Student: The target is a STAS domain-containing protein from Nitrospinota bacterium: MRIEIKKTGNVTVVELFGNIKTSDDYGLFKDTVDEMLKTGAINIILNCKEVHFINSSGLGRLILASKRVKENGGALKVTNLSDELMELFTFTMLDTKIQIYETEEEALKSFE

The starting binder is a nanobody, numbered sequentially: EVQLVESGGGLVQAGGSLRLSCVASGISVSLRFMAWYRQPPGNERDWVATIGRSYTKYADSVKGRFTVSRDNAKNTLYLQMNSLEPEDTATYYCWDIRRSIWGQGTLVTVSS

Here is the predicted structure of the unmutated complex.
């Protein structure tokens, strides 16, 4: 998995590329979230346009990250999920715990 | 502009049936990930049912009594509620999961 970060105002956009399925993927994701929280970046968008697969452990890491961000007074929101990932999110009830937007632009507006 | 408008709520005796409607504009309900939630008086919103592209899923408390469906020609999501109980009393909302958009709600009151 590869991660790119950009900032738009008080929002940090995390672009995820590839899969979230190995311990290296989980470690990279955790370290990225930890660094954002340490520097006060608490309004977070995960853009999943280039995410192809997430296993059950990967979903657990998303839930944990969302909880940690909320505990720091922010929100972690997800965008650009494929239909396959939408089925996974809704089947596992992750959509009830994490706010989903169709596009990055819509998610950015939600932080305004 | 995307809008969701719920209707079909009302007062019904226990054991009765109601069909709720959610008319969408600005989007097609076809192939979209949508859900029904309910908010009992003085409580938080609870998940009721989800309709994805290939499945439906129900809260345990309504399973076997409620059915979610869509009518693409009318651009409408339905919640058929049978064998209603006083505990089903709530304001019912439809929800577009990818848009994070609520309707205004429709009140269902089930009397004993």
């Amino acid at each position: 998995m590869r991660i790119e970060i950009k900032k738009t105002g008080n929002v940090t956009v995390v672009e995820l590329f590839g899969n979230i399925k190995t311990s290296d993927d989980y470690g990279l994701f955790k370290d990225t979230v930890d660094e954002m929280l340490k520097t006060g970046a608490i309004n977070i968008i995960l853009n999943c346009k280039e995410v192809h697969f997430i296993n059950s452990s990967g979903l657990g890491r998303l839930i944990l990250a969302s909880k940690r961000v909320k505990e720091n007074g922010g929100a972690l929101k997800v965008t650009n999920l494929s239909d396959e990932l939408m089925e996974l999110f809704t089947f596992t009830m992750l959509d009830t715990k994490i706010q989903i937007y169709e596009t990055e632009e819509e998610a950015l507006k939600s932080f305004e | 502009e995307v809008q969701l408008v719920e209707s079909g709520g009302g007062l019904v005796q226990a054991g009765g049936s109601l069909r709720l409607s959610c008319v969408a504009s600005g989007i097609s309900v076809s192939l979209r990930f949508m859900a029904w939630y309910r908010q009992p008086p003085g409580n938080e919103r609870d998940w009721v049912a989800t309709i994805g592209r290939s499945y439906t899923k129900y809260a345990d408390s309504v399973k076997g009594r409620f059915t979610v469906s869509r009518d693409n020609a009318k651009n409408t999501l339905y919640l058929q509620m049978n064998s209603l109980e006083p505990e089903d009393t709530a304001t019912y909302y439809c929800w577009d999961i990818r848009r994070s958009i609520w309707g205004q709600g429709t009140l269902v009151t089930v009397s004993s």

Tutor: Every structure and binding outcome here is a prediction from modelled complexes, not a measurement.

Student: Is the binder's R99→K tolerated without loss of affinity?

Tutor: Yes, predicted affinity even improves, making this the current lead. Lysine keeps this CDR3 position's salt bridges to the target's E102 and E106, while the binder's I97 loses contact with target T90. These contacts don't explain the gain.

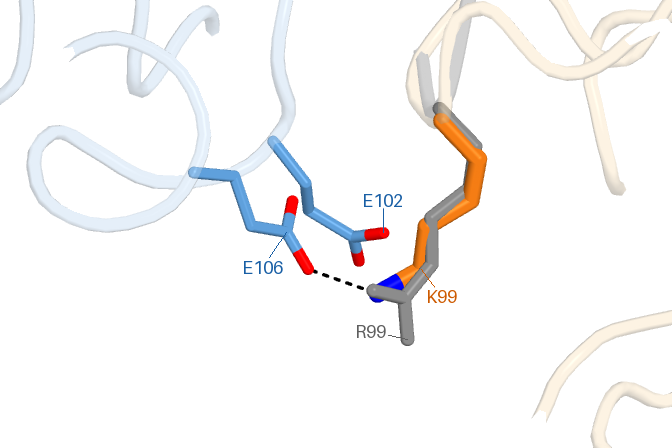
R99→K beside target E102 and E106, with the old side chain gray, the new orange and target residues blue. Each close-up shows one of several predicted models, with close polar atoms joined by dashes; the description keeps to bonds found in a majority of the models.

Student: Does R98→W, also in CDR3, reduce affinity?

Tutor: Yes, predicted affinity falls sharply, and no reliable pose emerges. Arginine forms a salt bridge with the target's D83, hydrogen-bonds to the backbone of L81 and S82, packs against M86 and E102, and pairs backbones with E102. A bulky, neutral ring probably cannot reproduce that network.

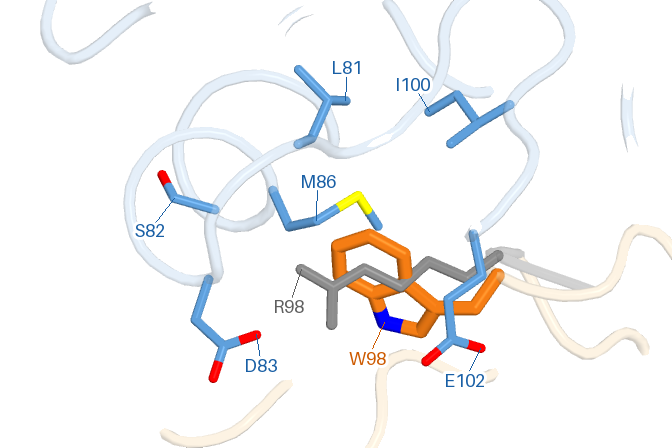
R98→W overlaid on the earlier pose, near target L81, S82, D83, M86 and E102.

Student: How does S100→N alter the interaction?

Tutor: It is predicted to be essentially unaltered, so serine stays. Asparagine trades a hydrogen bond to the target's I100 backbone for bonds to Q99 and Y101, still resting against Y101. The exchange seems even.

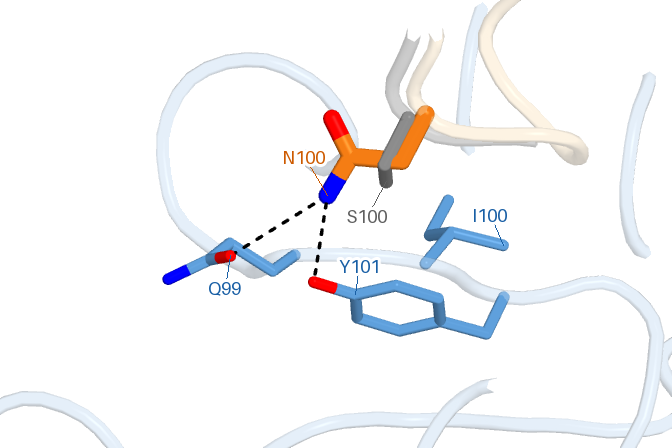
S100→N beside target Q99, I100 and Y101.

Student: Should R53→L + R98→V bind worse than the current lead?

Tutor: Yes, far worse in the prediction, with no dependable pose. R53, in CDR2, forms salt bridges with the target's D83 and E87, so D83 loses both arginine partners. Nonpolar replacements plausibly suit this acidic patch poorly, though their effects can't be separated.

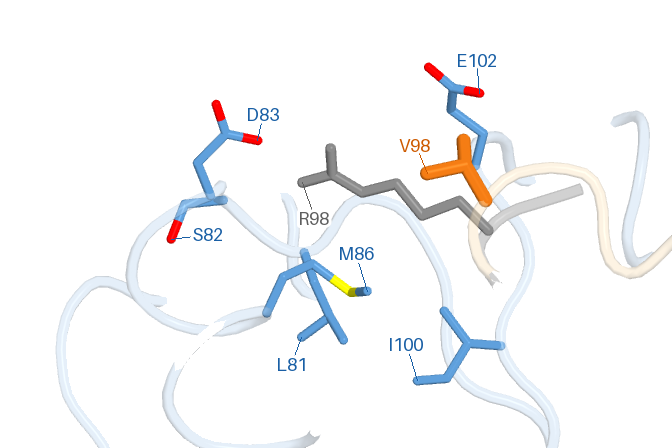
R98→V overlaid on the earlier pose, near target L81, D83, M86 and E102.

Student: Does R53→L + I97→T strengthen or weaken the complex?

Tutor: It weakens the modelled complex greatly, leaving the pose uncertain. Besides removing R53's charge, it puts a smaller, polar residue where CDR3's I97 packs against the target's M86 and D95. Either edit could be responsible.

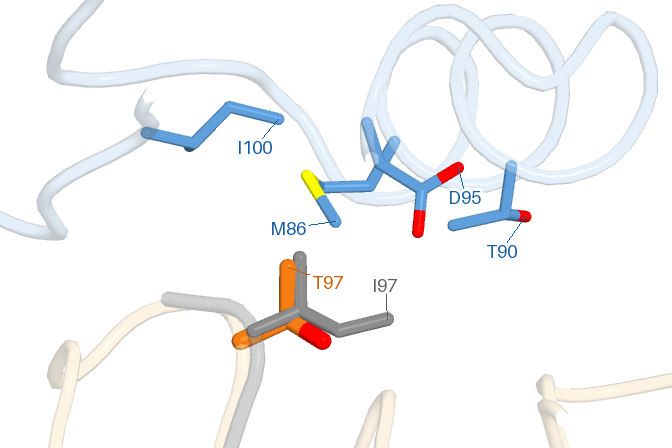
I97→T near target M86, T90, D95 and I100.

Student: Would R98→L compromise the binder's hold?

Tutor: Yes, the predicted hold is much weaker. Leucine still packs against the target's M86 and E102, but the salt bridge and hydrogen bonds vanish, and the binder's I97 loses M86. New contacts, from binder K57 to target F91 and binder S100 to target Q99, apparently cannot compensate.

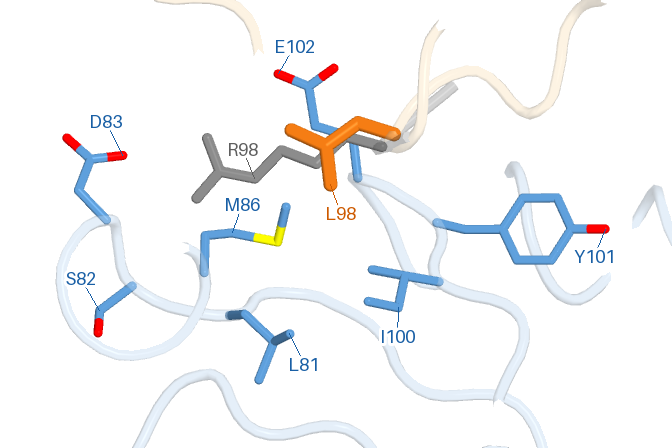
R98→L near target L81, S82, D83, M86 and E102.

Student: Is R98→K tolerated without loss of affinity?

Tutor: No, predicted affinity drops, though less than with leucine. Lysine preserves the packing and the backbone pairing with target E102, but misses D83 and the L81 and S82 backbone. Charge alone seems insufficient; arginine's branched tip can donate hydrogen bonds to several partners at once.

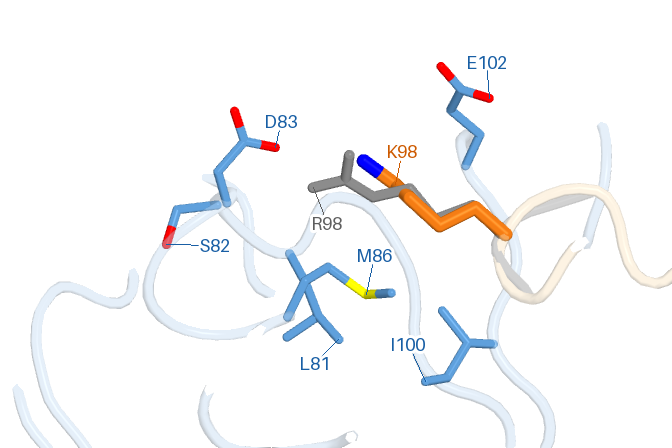
R98→K near target L81, S82, D83, M86 and E102.

Student: Does G52→K + R98→L reduce affinity?

Tutor: Yes, predicted affinity plunges, and no convincing pose remains. G52, in CDR2, has no consistent target contact. R98→L is already damaging alone but retains a pose, so the long lysine may add crowding.

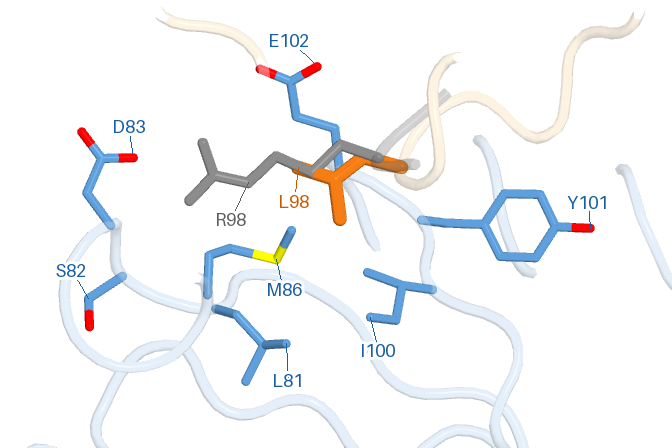
R98→L overlaid on the earlier pose, near target L81, D83, M86 and E102.

Student: What does F33→L do to the interaction?

Tutor: The predicted interaction is greatly diminished, without a trustworthy pose. This CDR1 ring lies against the target's D83, M86, E87 and T90, along a helix. Leucine is hydrophobic too, but probably lacks the broad, flat face to cover them.

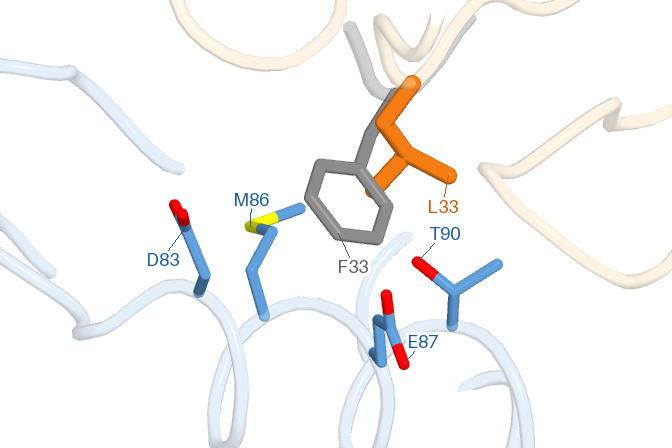
F33→L near target D83, M86, E87 and T90.

Student: In deciding what to keep, should we expect F33→Y + R98→M to bind worse than the current lead?

Tutor: Yes, it is predicted to bind far worse. Tyrosine keeps the ring's contacts except with target D83, against which the binder's R53 also stops packing. Methionine retains only packing with target M86 and E102. Losing arginine could suffice to explain this, so tyrosine's own effect is unknown.

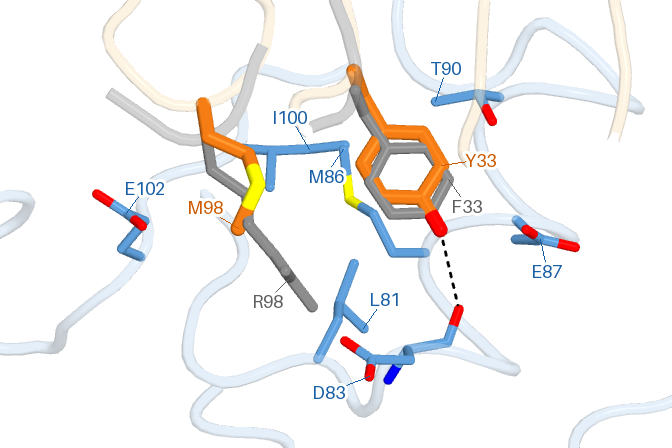
F33→Y + R98→M near target D83, M86, E87, T90 and E102.

Student: Does S100→Q strengthen or weaken the complex?

Tutor: It strengthens the modelled complex and becomes the current lead, alongside K99. Glutamine keeps serine's contacts with the target's I100 backbone and Y101, and adds packing against Q99. That reach may outweigh two lost contacts: binder W47 with target T96, and binder R98 with the target's S82 backbone.

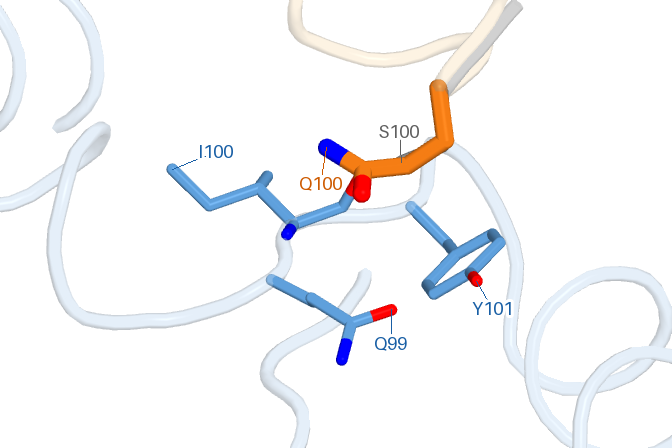
S100→Q beside target Q99, I100 and Y101.

Student: Would I97→H compromise the hold?

Tutor: Yes, severely in the prediction, and the pose becomes unreliable. Isoleucine packs against the target's M86 and D95, where a polar, flat imidazole probably fits poorly.

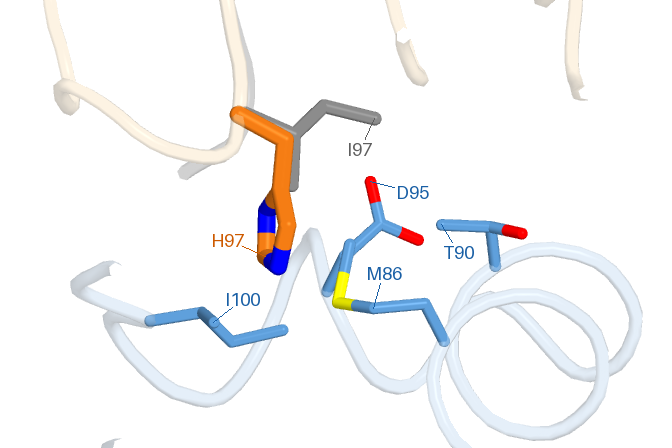
I97→H overlaid on the earlier pose, near target M86, T90, D95 and I100.

Student: Is S54→R + Q100→M tolerated?

Tutor: No, much of the predicted affinity is lost. In CDR2, S54 hydrogen-bonds to target E87 through both backbone and side chain; arginine substitutes a salt bridge. Methionine keeps the packing on target Q99 and Y101 but drops the I100 backbone bond. The lost hydrogen bonds may matter, but neither edit is isolated.

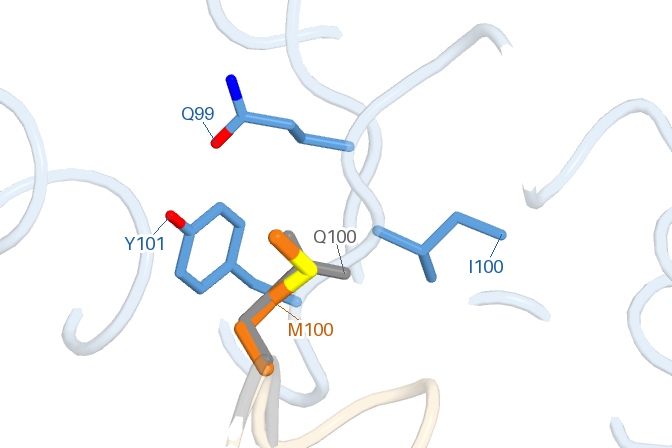
Q100→M beside target Q99, I100 and Y101.

Student: Does G52→A + S54→T reduce affinity?

Tutor: No, predicted affinity increases, and both edits enter the current lead. Threonine keeps serine's hydrogen bonds to target E87 and adds packing there. Glycine only grazes E87, while alanine brushes target T90 too. The binder's Y55 also gains a hydrogen bond to E87's backbone.

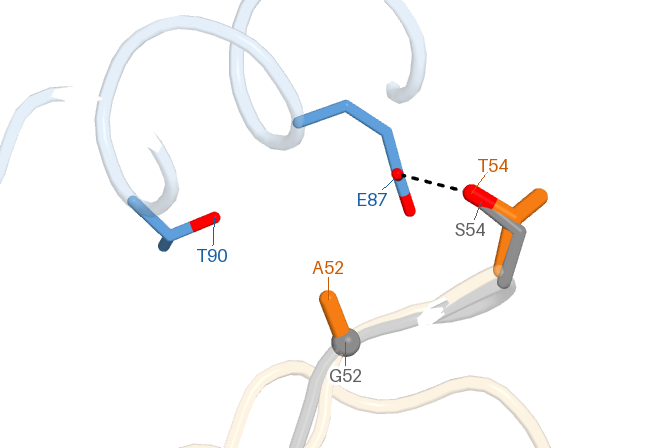
G52→A + S54→T beside target E87 and T90.

Student: How does reverting with T54→S alter the interaction?

Tutor: The predicted interaction is about the same, so threonine stays. Serine loses the packing on target E87 but keeps the hydrogen bonds. This suggests that A52 supplies most of the preceding gain, perhaps by steadying the loop, since it hardly contacts the target.

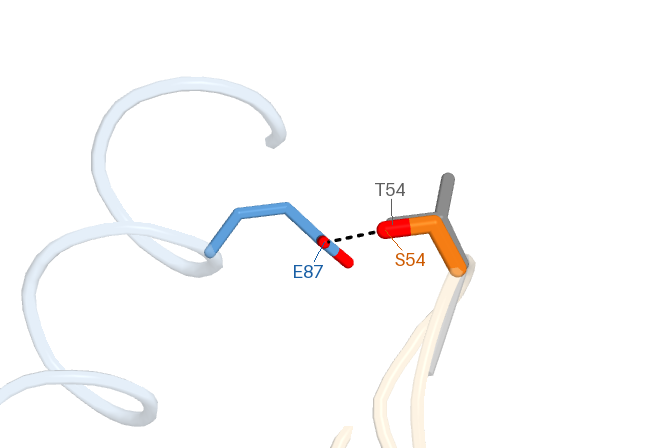
T54→S beside target E87.

Student: Should R32→L bind worse than the current lead?

Tutor: Yes, it is expected to bind far worse. CDR1 loses its salt bridge to target E102, and leucine merely skims D83. The binder's R53 also loses its bridge to target D83, and binder Q100 its packing on target Q99. Extra contacts from binder Y55 and I97 to target T90 apparently cannot offset this.

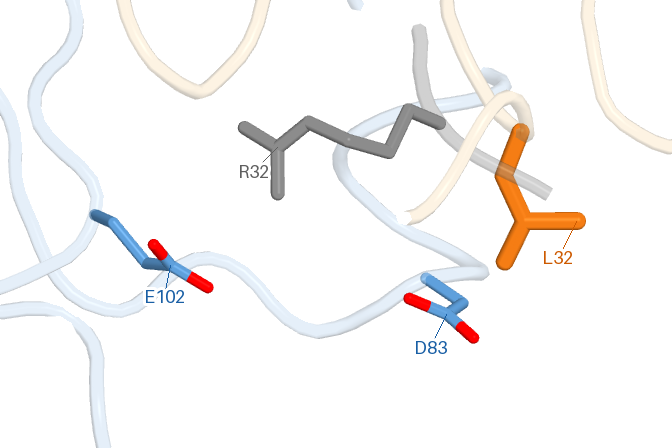
R32→L near target D83 and E102.

Student: Which design is best overall?

Tutor: The one carrying G52→A + S54→T + R99→K + S100→Q, predicted to bind far better than the start, with a confidently modelled interface: EVQLVESGGGLVQAGGSLRLSCVASGISVSLRFMAWYRQPPGNERDWVATIARTYTKYADSVKGRFTVSRDNAKNTLYLQMNSLEPEDTATYYCWDIRKQIWGQGTLVTVSS

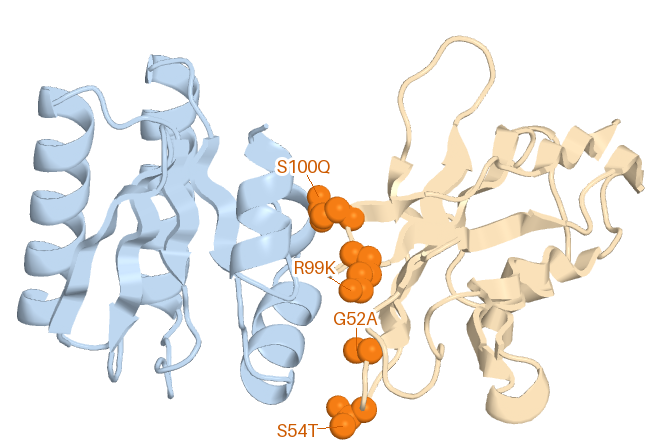
The final complex, with the target pale blue, the binder pale orange and side chains differing from the start as orange spheres.

Student: What does this target want from a binder?

Tutor: The predictions favor positive side chains facing its acidic D83, E102 and E106: arginine at binder positions 32 and 98, lysine at 99, and probably arginine at 53, which is never edited alone. Against the target's helix around M86, they favor the binder's aromatic F33 and aliphatic I97.

In CDR2, they favor a small alanine at 52 and serine or threonine at 54 to hydrogen-bond with target E87. Glutamine at binder position 100 suits the target's Q99 to Y101 stretch. The binder's W47, T50, Y55 and K57 contact the target's T90, F91 and M93 patch, but their alternatives are untested.

The predictions argue against replacing the binder's R98, even with lysine, removing R32's charge, swapping F33's ring for leucine, or putting histidine at 97.